Nanobody variants against Veillonella holo-[acyl-carrier-protein] synthase

Target, holo-[acyl-carrier-protein] synthase from Veillonella: MKLGIDIIEIERIQKAIERNNAFIERVYTPTEVSYCKGKGKHQYESFAGLYAAKEAFLKALGTGMRYGSWQEIQIDHDELGAPYITISGVFKNIFEQAGYSDVQVSISHCQNIAMAQVILSK

Starting nanobody, numbered sequentially rather than by an antibody scheme: QVQLVESGGGLVQPGGSLRLSCAASGRLFGLLYMNWVRQPPGKGLEWVSGISNDSKHITYADSVEGRFTIIRDNDKKMVYLQMTSLKTEDTAVYYCAKGGSPFEEPEYDYEGQGTQVTVSS

A model of the two together, with the target as the first chain:
């Protein structure tokens, strides 16, 4: 079992998104962008939560963002709104070669901060 | 473990073209997210373009989109930057770099000497 956690200021994410398009394109999948923008004025909380989840996953896996791409770590939501991670590409290969079979994620935020925790289990 | 050597820079007139090359060494190159970054005279590093290991995710800075093309060849362990419609503001030392933060603060992992591009009439 491996765990990772990340905390990010929502304002930092908001500023990055507002400054140029490249941030969104580098970090998020089209599905994730649609999900976050659907939150309207609360979209930046969602963008920040998804970013924290991707960072928490990378910390748990132990690779950092040297390999693959951010879009290989997609945060989806089930019918009850609970987040889950869909892994592809390089990160899927590393995940499976390390012997992990399950990944769990939890995302929370307050007014100024988003955080996420990820647990990898065999 | 991955070492990087840039080449292909030079002096060119505005509107001209250049192709930069980045030769990589090391067995893990085919897994790496790769970038081009540049340092204009008297300024800090700025990100130019990035490409995923399998070329499925490619991004450009707004200032170069439509003019520059990033390409990689994993068999030859090469990253290229095809630059067209060059402007004087493209004058910089260009580096290839591994991974890094998506934020504008430069935290790129680069090891090469870079290659000078000078655009002037």
């Amino acid at each position: 079992m491996k765990l990772g956690i990340d905390i990010i200021e929502i304002e930092r994410i908001q500023k990055a998104i507002e400054r140029n398009n490249a941030f969104i394109e580098r970090v998020y999948t089209p599905t994730e962008v649609s999900y976050c923008k659907g939150k309207g004025k609360h979209q930046y909380e969602s963008f920040a939560g998804l970013y924290a989840a991707k960072e928490a996953f990378l910390k748990a896996l132990g690779t950092g963002m040297r390999y693959g791409s951010w879009q290989e770590i997609q945060i989806d939501h089930d019918e009850l709104g609970a987040p889950y991670i869909t892994i592809s590409g390089v990160f899927k290969n590393i995940f499976e070669q390390a012997g992990y079979s399950d990944v769990q994620v939890s995302i929370s935020h307050c007014q100024n901060i988003a955080m996420a925790q990820v647990i990898l289990s065999k | 473990q991955v070492q990087l050597v840039e080449s292909g820079g030079g002096l060119v007139q505005p509107g001209g073209s250049l192709r930069l090359s980045c030769a990589a060494s090391g067995r893990l190159f085919g897994l790496l997210y790769m970038n081009w970054v540049r340092q204009p005279p008297g300024k800090g590093l700025e990100w130019v373009s990035g490409i995923s290991n399998d070329s499925k995710h490619i991004t450009y800075a707004d200032s170069v989109e439509g003019r520059f093309t990033i390409i990689r060849d994993n068999d030859k362990k090469m990253v290229y930057l095809q630059m067209t419609s060059l402007k004087t503001e493209d004058t910089a030392v260009y580096y290839c770099a591994k991974g890094g933060s998506p934020f504008e603060e430069p935290e790129y992992d680069y090891e090469g000497q870079g290659t000078q591009v000078t655009v002037s009439s």

All structures and binding outcomes here are computed predictions, and none has been checked by experiment.

1. The candidate is H57Y/G100D. Binder H57 rests against target S69 and Q71, and G100, in CDR3, shares a backbone hydrogen bond with target M65. It would seem that H57Y/G100D leaves predicted affinity far higher, and the candidate becomes the reference. Y57 has the same neighbours, while D100 keeps the backbone bond and adds a salt bridge to target R26 and a hydrogen bond to W70. Elsewhere, binder Y33 and D62 gain contact with target M65 and N21, respectively, and binder E65 nears the like-charged target E25. Binder E104 lets go of target R19, and P102 loses its backbone bond to R26. Pairing an acid with R26 plausibly drives the gain, though neither change is tested alone.

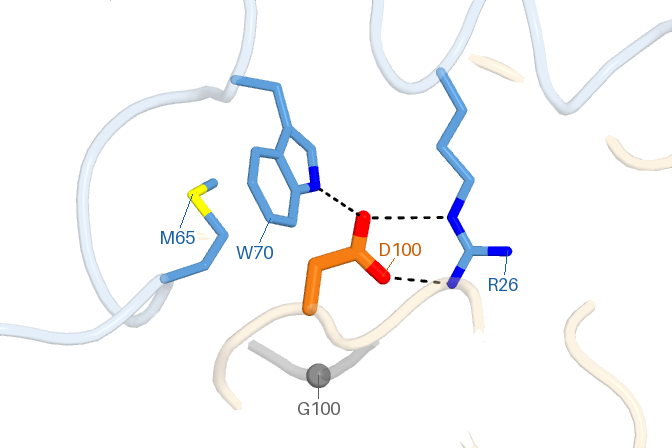
G100D with target R26, M65 and W70, showing the old side chain in gray, the new one in orange and the target in blue. Throughout, dashed lines are the polar contacts of just the one model drawn; some don't hold up in repeat predictions, and the text doesn't count them.

2. Next is T59K/G99K. Binder T59 lies against target helix residues E25 and R26, and G99 grazes target M65 and R66. If T59K/G99K is applied, binding is predicted to drop sharply, so the reference stays. No reliable bound arrangement emerges. Either lysine could crowd its site or repel a nearby target arginine.

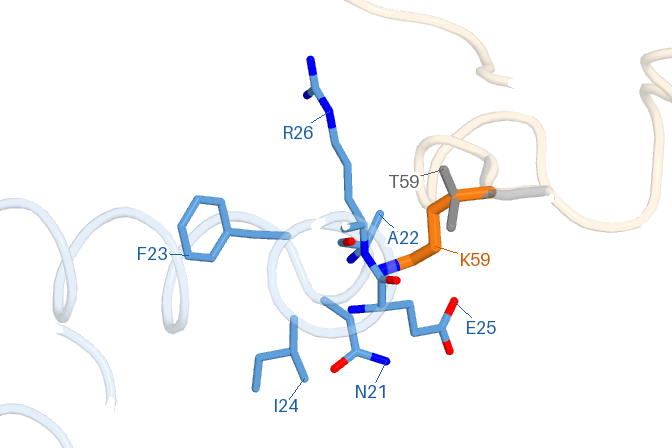
T59K laid onto the earlier pose, beside target N21 through R26.

3. S52R/Y57E alters binder S52, which skims target loop residues G68 and S69, and Y57, which leans on S69 and Q71. With S52R/Y57E, the binder may well bind far less avidly, as modelled, and the pair is dropped. Its placement is too uncertain to assign contacts. This uncharged patch may offer little compensation for burying either new charge.

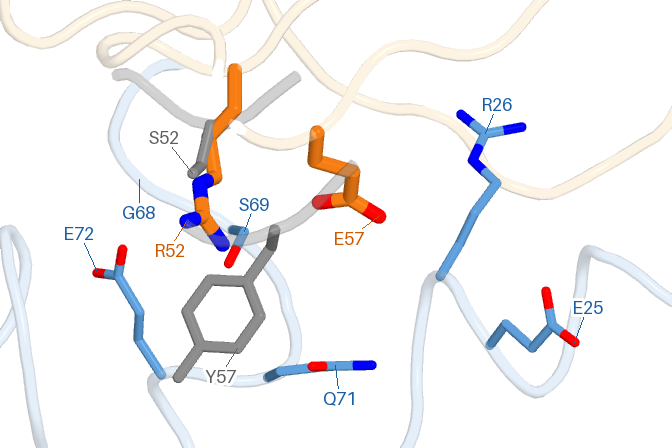
S52R and Y57E with target E25, R26, G68, S69, Q71 and E72.

4. S101R replaces a CDR3 serine in marginal contact with target R26. Judged against the reference, S101R confers greatly diminished predicted binding and is not kept. The model settles on no dependable complex. A long cationic side chain may fit poorly near target R26 and R66.

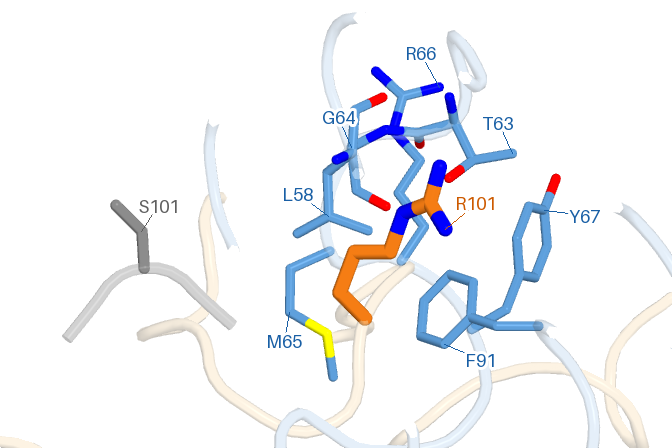
S101R laid onto the earlier pose, with target L58, T63 through Y67, and F91.

5. D100K reverses the charge of the binder residue that pairs with target R26 and hydrogen-bonds to M65 and W70. Probably, D100K leaves the binder binding far less tightly, going by the prediction, so D100 stays. No trustworthy contacts are available, but lysine would be expected to turn attraction to R26 into repulsion.

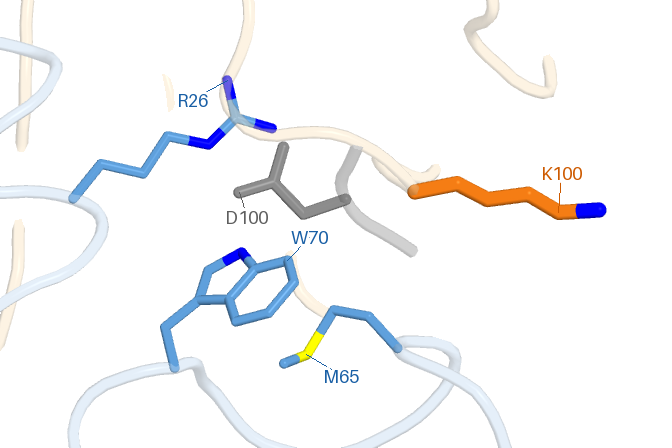
D100K with target R26, M65 and W70.

6. The candidate is Y33T/G99Q. Binder Y33 covers target M65, G68 and S69 and bonds backbone to backbone with R66, while G99 only brushes M65 and R66. It would seem that Y33T/G99Q leaves computed affinity far lower, and the reference stands. The binding geometry is unresolved. Threonine may cover too little of the target loop, or glutamine may need room that glycine does not.

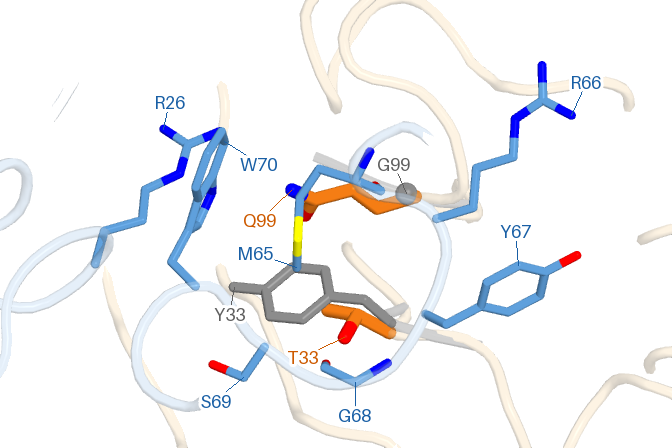
Y33T and G99Q laid onto the earlier pose, with target R26 and M65 through W70.

7. L31S/S52H changes CDR1 and CDR2. Binder L31 sits against target Y67 and shares a backbone hydrogen bond with G68, while S52 lightly meets G68 and S69. If L31S/S52H is applied, binding is expected to fall steeply, and neither change is kept. The binder cannot be placed with confidence. Lost hydrophobic contact with Y67 and crowding by histidine are both possible causes.

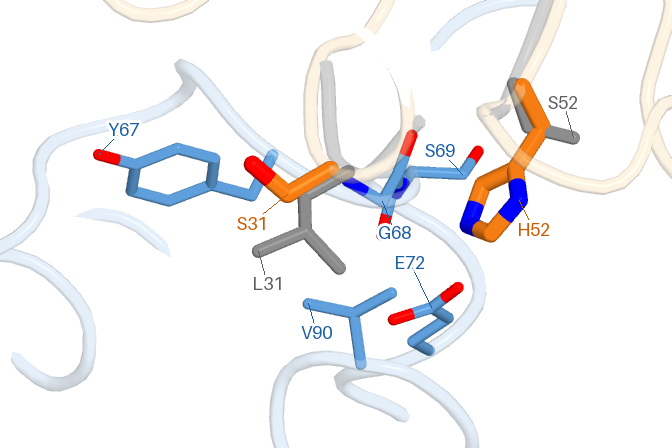
L31S and S52H laid onto the earlier pose, with target Y67, G68, S69, E72 and V90.

8. S101N puts an amide in place of the binder serine that grazes target R26. With S101N, the binder may well bind more avidly, according to the prediction, and this becomes the reference. N101 also only grazes R26, so the contacts do not explain the gain. A compact, neutral side chain might support the shape of CDR3 where arginine does not.

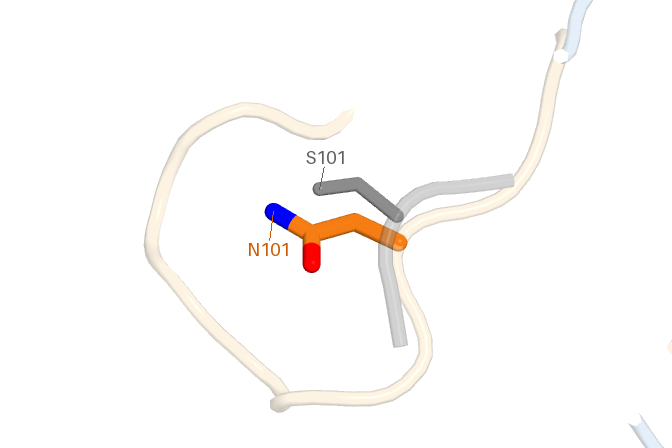
S101N, with no target residue close enough to be drawn.

9. Next is Y57H/E107D. Binder Y57 rests on target S69 and Q71, and E107 has no lasting target contact. Judged against the reference, Y57H/E107D confers improved predicted binding, and both changes are carried forward. The restored H57 lies against target Q71 and hydrogen-bonds to it and to the E25 backbone, while D107 still has no steady partner. These bonds suggest that histidine suits this polar site, although an indirect effect of D107 cannot be excluded.

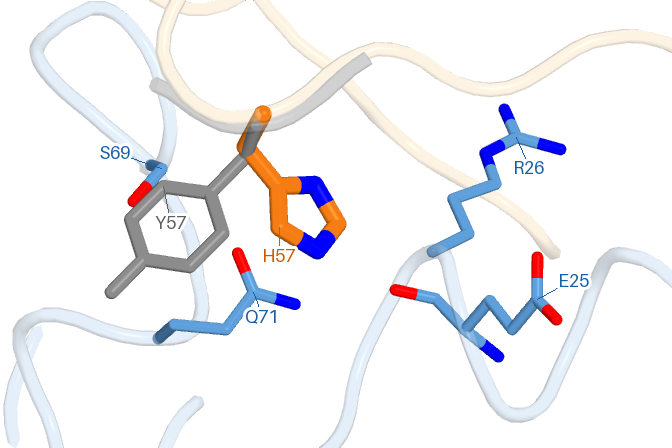
Y57H with target E25, R26, S69 and Q71.

10. L32V/D109P alters binder L32, which contacts target Y67, and D109, which now only skims R66. Probably, L32V/D109P leaves the modelled binder holding the target far less tightly, so the reference is unchanged. No credible bound structure results. Valine may fall short of Y67, or proline may distort the base of CDR3.

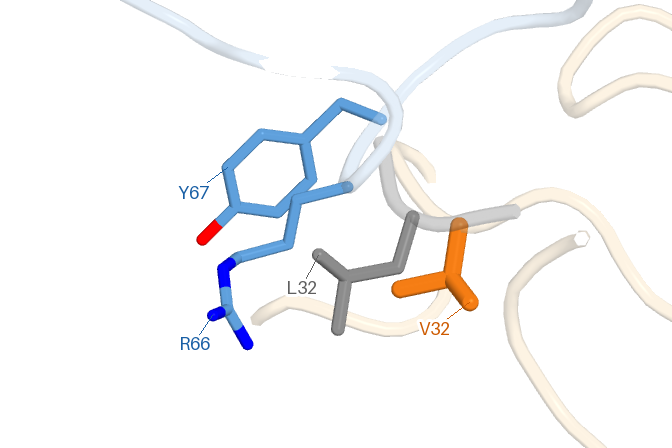
L32V with target R66 and Y67.

11. P102L replaces the binder proline nestled among target helix residues F23, R26, Y51 and W70. It would seem that P102L leaves predicted affinity much lower, and proline is retained. The new contacts cannot be read reliably. Since leucine is also hydrophobic, the site likely depends on proline's compact shape or backbone restraint.

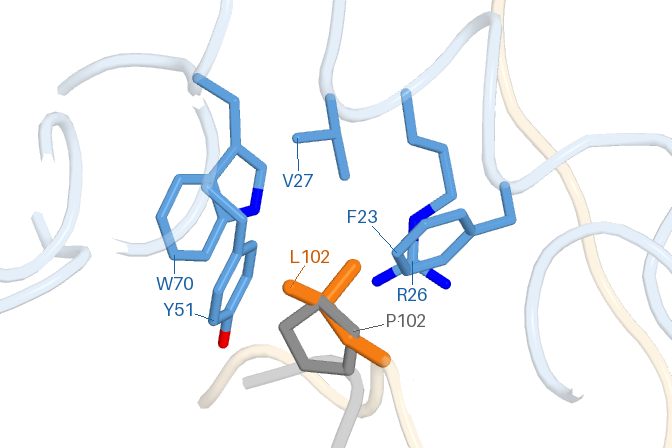
P102L with target F23, R26, V27, Y51 and W70.

12. The candidate is Y33D/D100E. Binder Y33 touches target M65 and bonds to the R66 backbone, while D100 engages R26, M65 and W70. If Y33D/D100E is applied, computed binding goes down sharply, and the pair is set aside. The complex is poorly defined. Trading an aromatic ring for an acid may spoil packing, and glutamate may be too long to reproduce aspartate's bonds, but the effects cannot be separated.

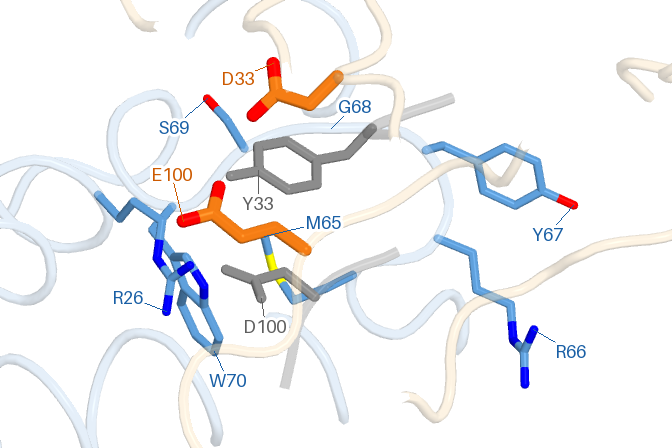
Y33D and D100E with target R26 and M65 through W70.

13. P102G removes the binder ring that meets target F23, R26, Y51 and W70. With P102G, the binder may well bind far less avidly, as computed, so the reference holds. No convincing placement is found. Glycine presumably leaves the aromatic pocket underfilled and makes the loop more flexible.

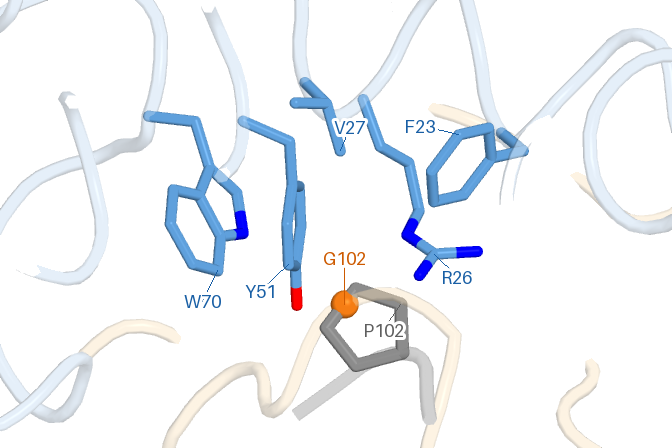
P102G with target F23, R26, V27, Y51 and W70.

14. T59Q/P102V changes binder T59, against target E25 and R26, and P102, against F23, R26, Y51 and W70. Judged against the reference, T59Q/P102V confers much weaker predicted binding and is discarded. The bound orientation is uncertain. Valine, like leucine and glycine, lacks proline's ring, which could explain the loss, though Q59 may contribute.

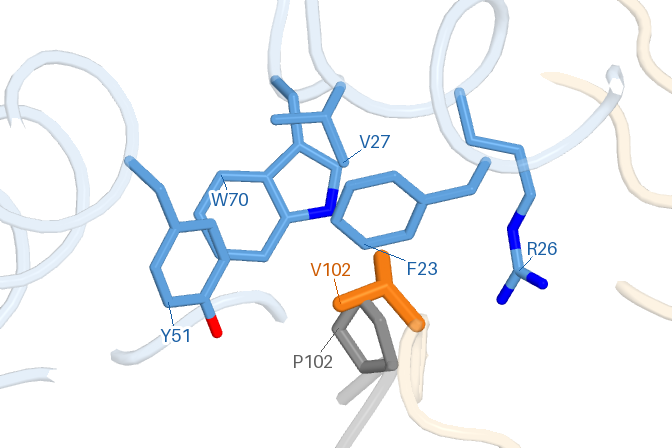
P102V with target F23, R26, V27, Y51 and W70.

15. Next is G99S/F103W. Binder G99 brushes target M65 and R66, while F103 sits among I8, R12, I13, A16, F23 and Y51, its backbone hydrogen-bonded to R12. Probably, G99S/F103W leaves the binder far less tightly bound in the prediction, and the reference stays. There is no dependable interface to inspect. Tryptophan may overfill the pocket, or position 99 may not tolerate even a small side chain.

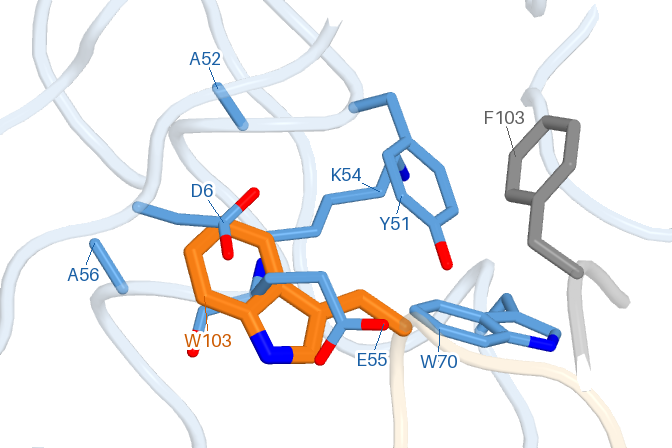
F103W laid onto the earlier pose, with target D6, Y51, A52, K54, E55, A56 and W70.

16. N53H/H57Y alters binder N53, which touches target G68, and H57, which hydrogen-bonds to Q71 and the E25 backbone. It would seem that N53H/H57Y leaves modelled affinity far lower, and it is not adopted. H53 meets target V90 instead of G68, and Y57 rests on Q71 without either hydrogen bond. Binder L31 loses contact with V90, while Y33 gains target S69 and D109 forms a salt bridge with R66. The missing hydrogen bonds are a plausible cause, consistent with candidate 9, but H53 may also displace L31.

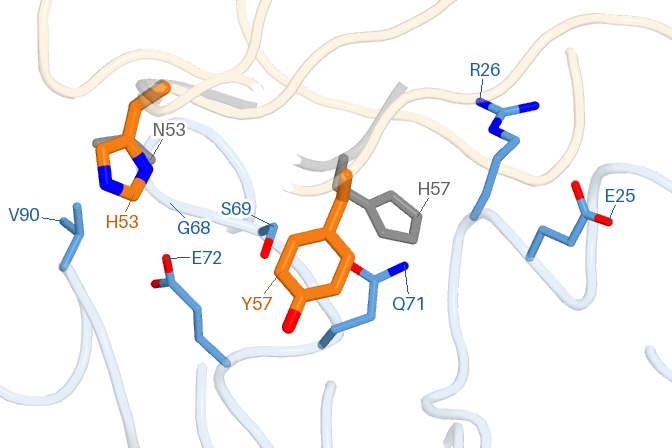
N53H and H57Y with target E25, R26, G68, S69, Q71, E72 and V90.

The best design overall is candidate 9, which differs from the start by G100D/S101N/E107D. It has a confidently modelled interface and is predicted to bind far better than the starting nanobody.

Final sequence: QVQLVESGGGLVQPGGSLRLSCAASGRLFGLLYMNWVRQPPGKGLEWVSGISNDSKHITYADSVEGRFTIIRDNDKKMVYLQMTSLKTEDTAVYYCAKGDNPFEEPDYDYEGQGTQVTVSS

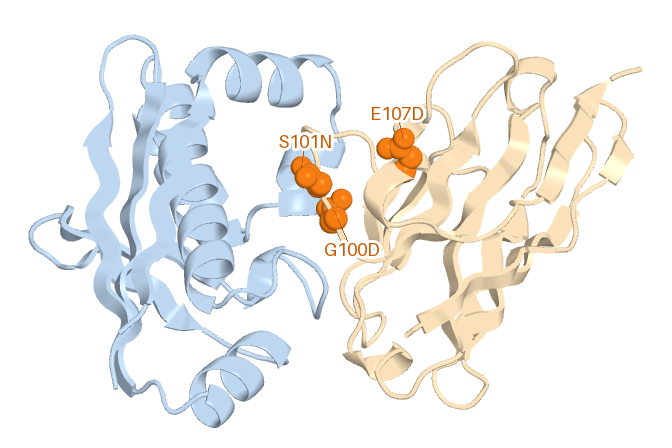
The whole final complex, with the target in pale blue, the binder in pale orange and the side chains that differ from the start as orange spheres.

Against this target, the predictions favor an interface centred on CDR3. Binder position 100 suits a short acid that pairs with target R26 and hydrogen-bonds to W70. Position 102 calls for proline against target F23, Y51 and W70, and phenylalanine at 103 fills the adjoining, largely hydrophobic pocket. Asparagine is preferred at 101 despite making little contact, while the separate value of D107 is unknown.

Around this core, the favored design keeps hydrophobic or aromatic side chains at binder L31, L32 and Y33 along the target loop from M65 to G68. It also has a hydrogen-bonding histidine at 57 and a compact threonine at 59. The predictions argue most directly against positive charge at binder 100 or 101 and against replacing P102. Adding a side chain at G99, enlarging S52, N53, T59 or F103, and shrinking residues 31 to 33 also look unfavorable, though that evidence comes only from paired changes.